Mutating a nanobody against an Alteromonas acetyltransferase domain

The target was a maltose/galactoside acetyltransferase domain-containing protein from Alteromonas, possibly just one domain of it.

Target sequence: MSDNALFNDENWQLMTTGQWYQTNSKVLASFRREIKRQCQQFNQAQGERRKLLQRALLPNVEAVIGSHFASDYGFQIKSDGIFTAGEFLTILDGASVKIGVDTIIGDGVVITSVEHHKSPQARLQGWQKASPVIIGNRVTIGNGVTILPGAVIADDGVIKDGEIVGRR

Starting nanobody, numbered sequentially along the chain: QVQLVESGGGLVQAGGSLRLSCAASGFTYPPFAMAWYRQAPGKEREWVAAIIVLINEPKYADSVKGRFTISRDNAKNTVYLQMNSLKPEDTAVYYCYVVDSGDYWGQGTQVTVSA

Co-folded model of the target and the binder:
Amino acid sequence: MSDNALFNDENWQLMTTGQWYQTNSKVLASFRREIKRQCQQFNQAQGERRKLLQRALLPNVEAVIGSHFASDYGFQIKSDGIFTAGEFLTILDGASVKIGVDTIIGDGVVITSVEHHKSPQARLQGWQKASPVIIGNRVTIGNGVTILPGAVIADDGVIKDGEIVGRR
Amino acid sequence: QVQLVESGGGLVQAGGSLRLSCAASGFTYPPFAMAWYRQAPGKEREWVAAIIVLINEPKYADSVKGRFTISRDNAKNTVYLQMNSLKPEDTAVYYCYVVDSGDYWGQGTQVTVSA
Repeated sequence: MSDNALFNDENWQLMTTGQWYQTNSKVLASFRREIKRQCQQFNQAQGERRKLLQRALLPNVEAVIGSHFASDYGFQIKSDGIFTAGEFLTILDGASVKIGVDTIIGDGVVITSVEHHKSPQARLQGWQKASPVIIGNRVTIGNGVTILPGAVIADDGVIKDGEIVGRR
Repeated sequence: QVQLVESGGGLVQAGGSLRLSCAASGFTYPPFAMAWYRQAPGKEREWVAAIIVLINEPKYADSVKGRFTISRDNAKNTVYLQMNSLKPEDTAVYYCYVVDSGDYWGQGTQVTVSA
């Protein structure tokens, strides 16, 4: 395994084990800043450059993704085959986000695995918690849908435009 | 000035091995990804392997999985492609490609695999 500063960071370990963590820690914030920079380049790229950037940004994903994609880490997103997504997809992958084969995602969808602490003081200090999101195979997700931390969408599900999907 | 210098190509018999190197210089900070491409005469350039530098994650084209290994030496800012079990179909000019704020290509190094 990589001897990477990210994977050894205490807040990374807290985040990936579902515990409260500091999202504004130097290590986490720096990594997300680099991913934001790479998302910008991916969104401006075409042809072979775009394919290479996608492989680097989303190493565990097979997908056709529209413009204005955004993510926190990228490599915590996993697919079980090819899915398609429209424009303005945002996936906040503090915890894993799994997307099944042949799933179709519309425009302006937000998939977030992260939530803020309920206390205003803790929120100002940057405390967050991450819970995995699981989206099954052959799911249809409409435009403007929001998928919240811990959500599980079964195979063949249909989520209509503008819906908000939380934990069961 | 960004410079990419490939080396390690040559003539080898089928079943043999070669190790390609790509020394990268002129970058202010480590690049986001480094990759190898190849182009056989009369064919389009095809992707072979890439490494995502931030997480040291290798990715491979299906045609080379299990035979080729990409790796990186951070101290030398050099990426390697270890090519084992070479086949005549692997004959091509191999190019180093570095992704950053721009696109950077090396000059290429010839790999020839004889039957």

All structures and binding outcomes here were computed predictions, not experimental measurements.

The first mutant was A33S, in the binder's CDR1, where alanine had only grazed target A56. Predicted binding was reduced, and the starting design remained the parent sequence. The mutant could not be placed reliably on the target, so its contacts were unknown. A hydroxyl may have been unwelcome beside a nonpolar surface.

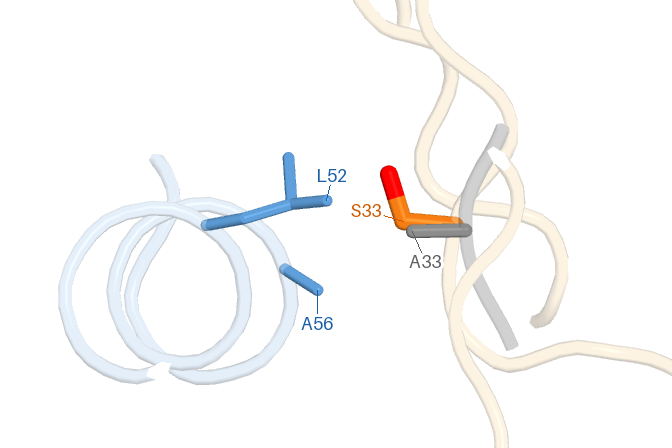
A33S near target L52 and A56, with the old side chain gray, the new one orange and target residues blue. Only one of the repeated predictions is pictured each time, with dashes for its possible hydrogen bonds; some don't hold up in repeat predictions, and the text doesn't count them.

Next door, F32S replaced a ring that had rested against target Q38, L53, A56 and L57. Predicted binding was essentially unchanged, and the parent sequence stayed. Serine kept only Q38, but binder A33 gained contact with target L52, and binder V99 with target R49. These gains may have offset the loss of the ring.

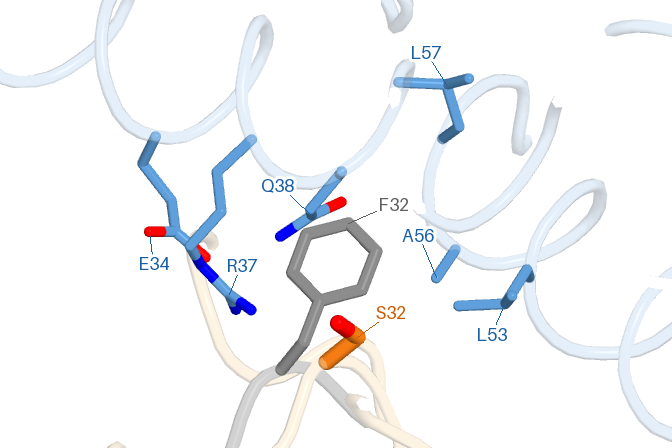
F32S with target E34, R37, Q38, L53, A56 and L57.

A50T+L54S+D100F altered CDR2 and CDR3 together. A50 had made no lasting contact, L54 had lain against target F31 and E34 with a backbone hydrogen bond to N4, and D100 had formed a salt bridge with target R37 and a backbone hydrogen bond to R49. This mutant was predicted to bind worse and was dropped. Its placement was uncertain. Losing leucine's nonpolar surface was one possible cause, but the mutations could not be separated.

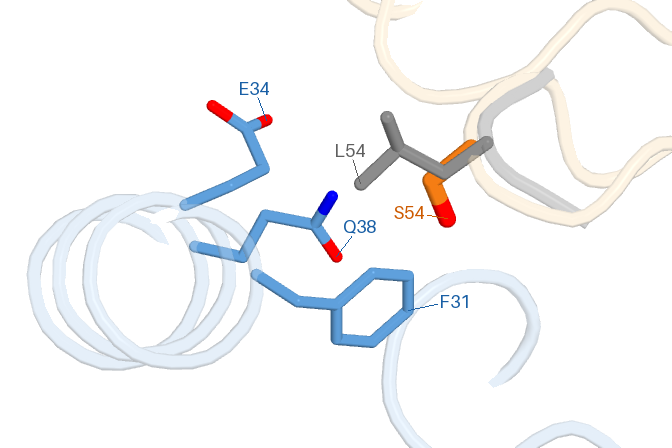
The L54S mutation with target F31, E34 and Q38.

L54F changed that same leucine, the neighbor of target F31 and E34, on its own. Predicted affinity fell, so leucine stayed. No dependable complex emerged, though a rigid ring might have fitted poorly where a smaller, branched side chain had sat.

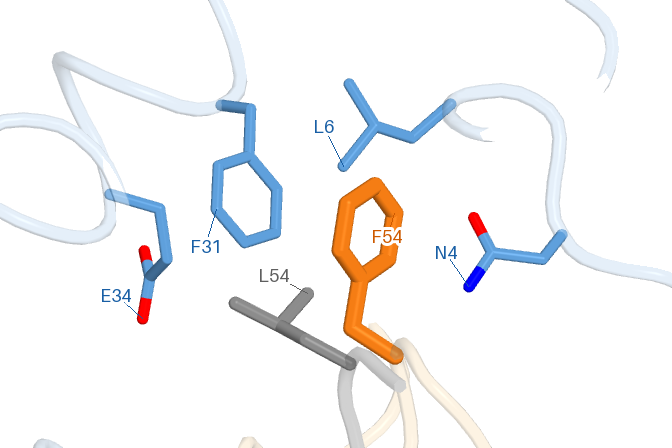
L54F with target N4, L6, F31 and E34.

In CDR3, V99W replaced a valine that had touched target L53. It was predicted to weaken binding and was discarded. The model could not settle on a binding arrangement, perhaps because tryptophan needed much more room than valine.

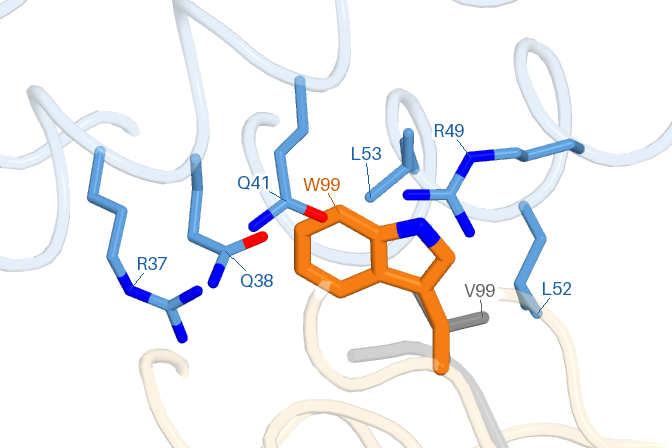
V99W laid onto the parent's pose, with target R37, Q38, Q41, R49, L52 and L53.

V99M offered target L53 a longer, flexible side chain in place of valine. The mutant was predicted to bind worse than the parent sequence, which was retained. Its contacts were unresolved, but since methionine is also nonpolar, shape seemed to matter here as well as hydrophobicity.

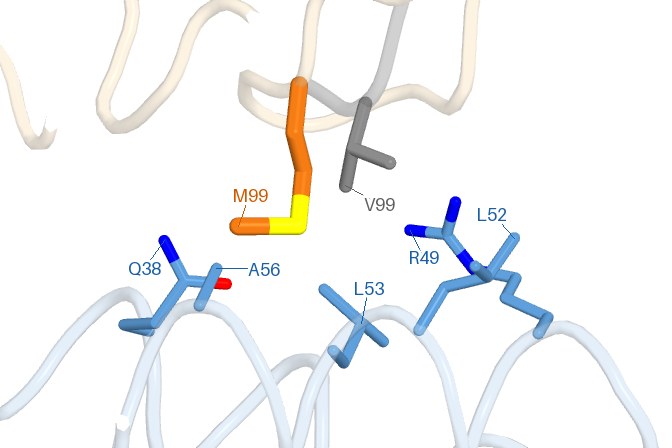
V99M with target Q38, R49, L52, L53 and A56.

D100G removed the CDR3 side chain that had paired with target R37, at a residue whose backbone bonded to target R49. Predicted binding was greatly improved, and this became the parent sequence. The salt bridge was gone, but the backbone bond survived. Binder F32 now reached target Q41, binder A33 reached L52, and binder Y97 reached E48. Glycine permits backbone angles that other residues resist, and it may have let the loop settle more closely against the target.

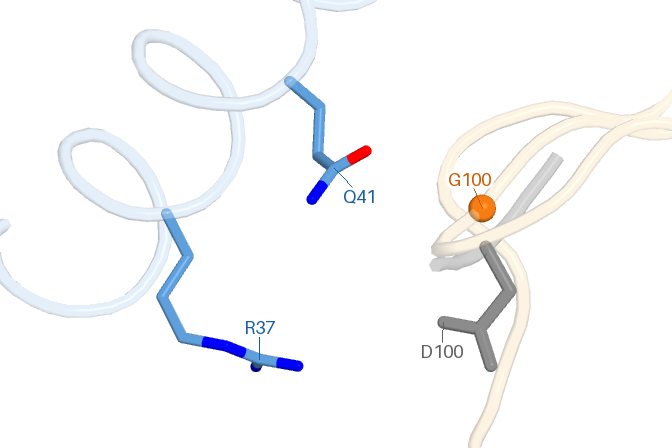
D100G with target R37 and Q41.

I55L exchanged one isomer for another in CDR2, where isoleucine had nestled against target F7, F31 and F75. Predicted affinity fell sharply, and isoleucine was kept. With no trustworthy structure, the cause could only be inferred: this aromatic cluster may have needed isoleucine's branch close to the backbone.

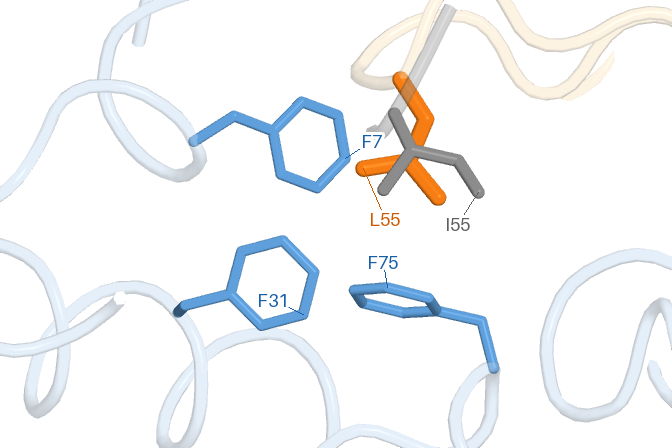
I55L laid onto the parent's pose, with target F7, F31 and F75.

F32I+S101D+D103S came next. F32 had been contacting target Q38, Q41 and L53, S101 had only brushed target Q41 and R49, and D103 had lain against R49 in a salt bridge. The combination was predicted to strengthen binding and became the parent sequence. I32 kept Q38 and L53, D101 formed a salt bridge with target R37, and S103 still touched R49 without the charge pairing. Binder V99 gained target R49, while binder I55 lost F7. Reaching R37 with an acid while keeping glycine at 100 was a plausible benefit, although no mutation could be credited alone.

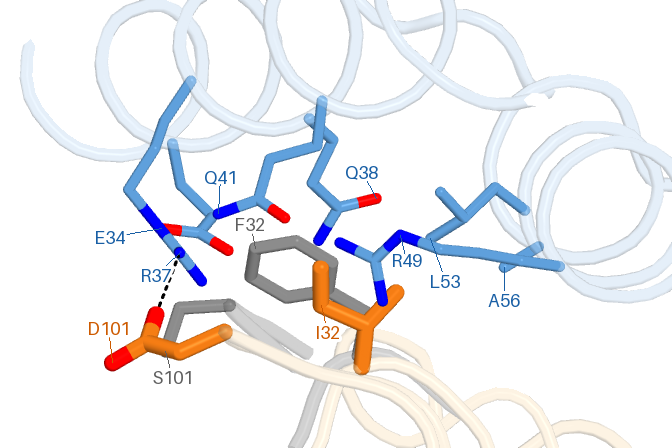
F32I and S101D with target E34, R37, Q38, Q41, R49, L53 and A56.

V99F put an aromatic ring where valine now sat among target R49, L52 and L53. Predicted binding was strongly reduced, and the parent sequence stood. The complex was too uncertain to read, but crowding was a likely reason, as with tryptophan.

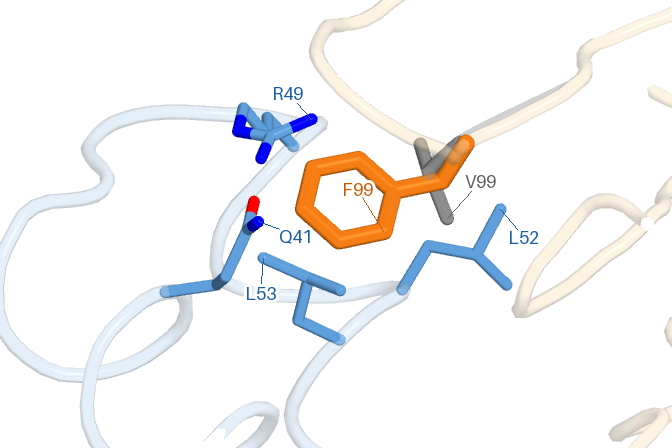
V99F laid onto the parent's pose, with target Q41, R49, L52 and L53.

A33G+Y97N+G100S involved neighboring parts of the interface. A33 had touched target L52, Y97 had covered target E48, R49 and L52 while hydrogen bonding to the R49 backbone, and G100 had bonded to R49 through its own backbone. The mutant was predicted to bind far worse and was set aside. It gave no reliable arrangement. Lost packing around L52 or lost glycine flexibility could each have contributed.

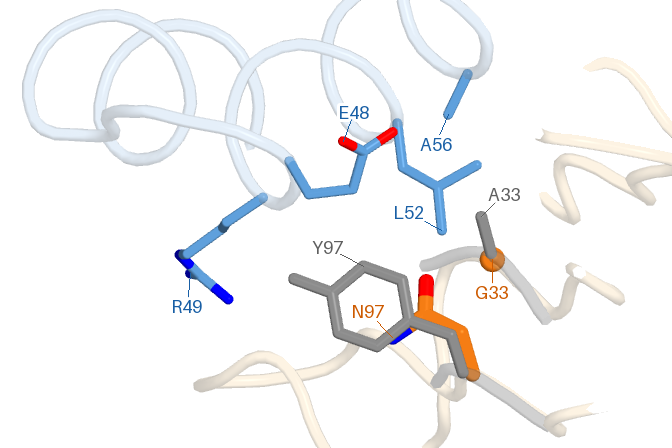
Y97N and A33G laid onto the parent's pose, with target E48, R49, L52 and A56.

In E57I+G100P+D101E, the original E57 of CDR2 had been at the fringe of target P59 and N60, G100 had held the backbone bond to target R49, and D101 had paired with target R37. Predicted affinity dropped steeply, so none of these mutations was carried forward. The mutant's position was unresolved. Proline was a natural suspect, since it restricts the backbone and lacks an amide hydrogen, but it was not tested alone.

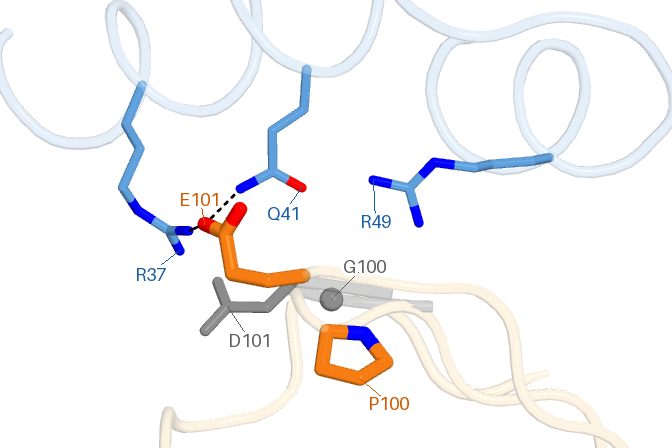
G100P and D101E with target R37, Q41 and R49.

V99A shortened the side chain lying among target R49, L52 and L53. It was predicted to weaken binding greatly, and valine stayed. Alanine hardly reached those residues. Binder P30 gained a backbone hydrogen bond to target R37, but binder Y37 lost its packing and hydrogen bond with target E48, and binder K59 lost its bond to target N60. Valine apparently filled a space that helped seat the wider interface.

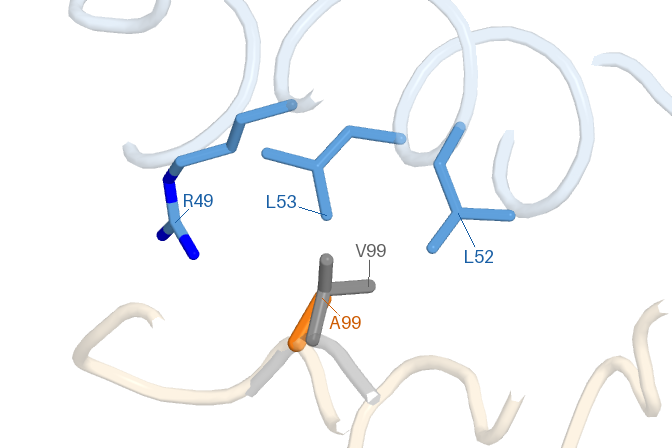
V99A with target R49, L52 and L53.

D101P replaced the CDR3 aspartate paired with target R37. Predicted binding was much reduced, leaving the parent sequence in place. P101 made a backbone hydrogen bond to target R49 but could form no salt bridge. The missing charge, a stiffer loop or both may have been responsible.

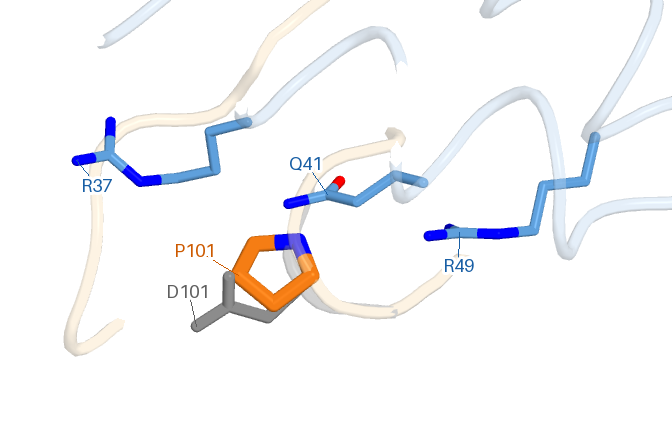
D101P with target R37, Q41 and R49.

V99H brought a polar ring to valine's place beside target R49, L52 and L53. This mutant was predicted to bind much worse and was not kept. No convincing complex was obtained. Together with the earlier substitutions, the result suggested a snug nonpolar site that valine filled without crowding.

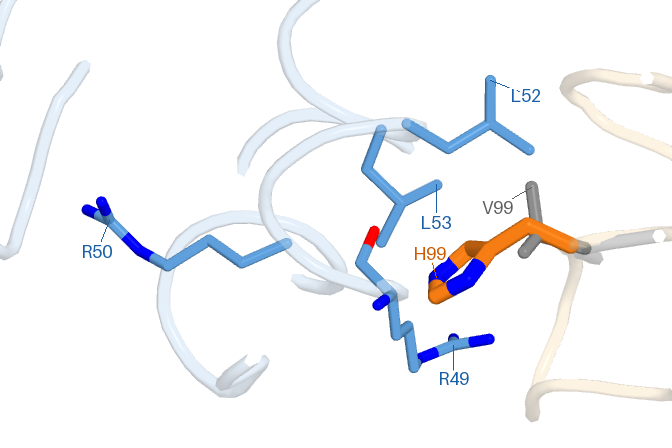
V99H laid onto the parent's pose, with target R49, R50, L52 and L53.

E57L changed the CDR2 glutamate that had skimmed target P59 and N60. Predicted affinity rose, and the mutant became the parent sequence. Leucine settled against target P59, although binder K59 lost its hydrogen bond to target N60. Proline's nonpolar ring probably suited a hydrocarbon neighbor better than a carboxylate.

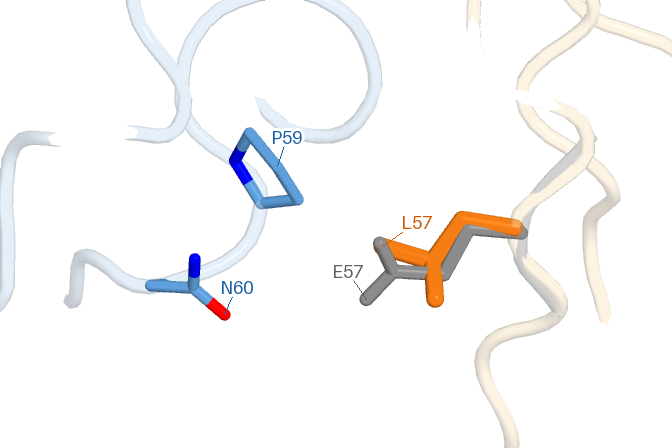
E57L with target P59 and N60.

D101E lengthened the acid paired with target R37 by a methylene group. Predicted binding was about the same, so aspartate was retained. Glutamate preserved the salt bridge, suggesting that the flexible arginine could accommodate either length. This also made D101E a less likely cause of the earlier predicted loss with E57I+G100P+D101E.

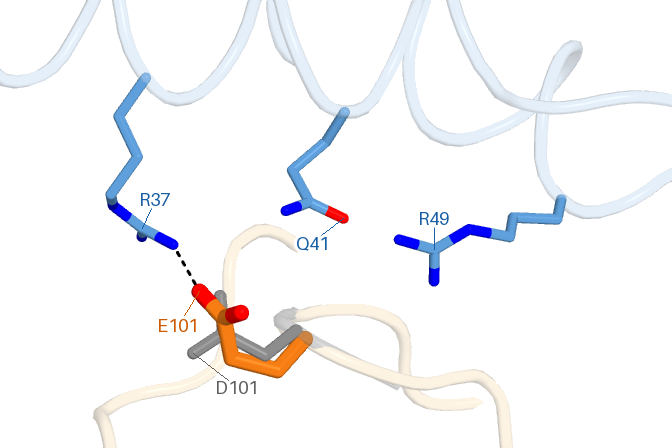
D101E with target R37, Q41 and R49.

The best design carried F32I+E57L+D100G+S101D+D103S. It was predicted to bind far better than the starting nanobody, and its interface was modelled with confidence.

Final sequence: QVQLVESGGGLVQAGGSLRLSCAASGFTYPPIAMAWYRQAPGKEREWVAAIIVLINLPKYADSVKGRFTISRDNAKNTVYLQMNSLKPEDTAVYYCYVVGDGSYWGQGTQVTVSA

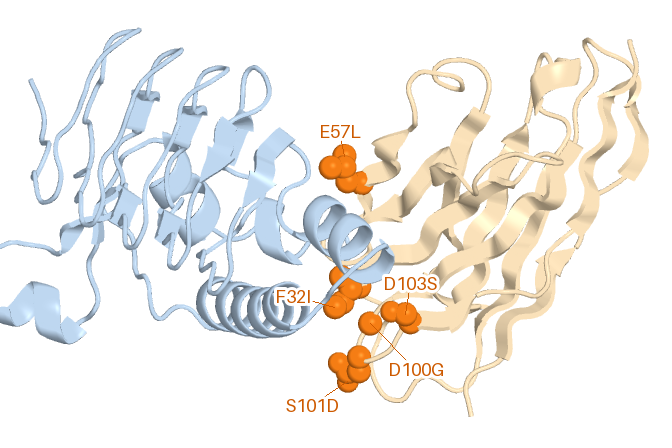
The final complex, with the target pale blue, the binder pale orange and side chains that differ from the start as orange spheres.

Overall, the predictions favored closely fitting nonpolar side chains on this target. Target L52 and L53 were met by binder I32, A33, V99 and Y97. Valine outperformed every larger or smaller replacement tried at 99, whereas position 32 was more forgiving. In CDR2, the predictions favored leucine at 54 against target F31, isoleucine at 55 against target F7 (a contact present again in the final model), F31 and F75, and leucine at 57 against target P59. Framework Y37 and W47 added contacts with target E48 and R55, respectively, but were never varied.

Around the target's arginines, the predictions favored glycine at binder position 100, backbone hydrogen bonds from G100 and G102 to target R49, and either acid at 101 facing target R37. They argued against serine at 33, phenylalanine at 54, leucine at 55, proline at 101, and keeping aspartate at 100 merely for its salt bridge.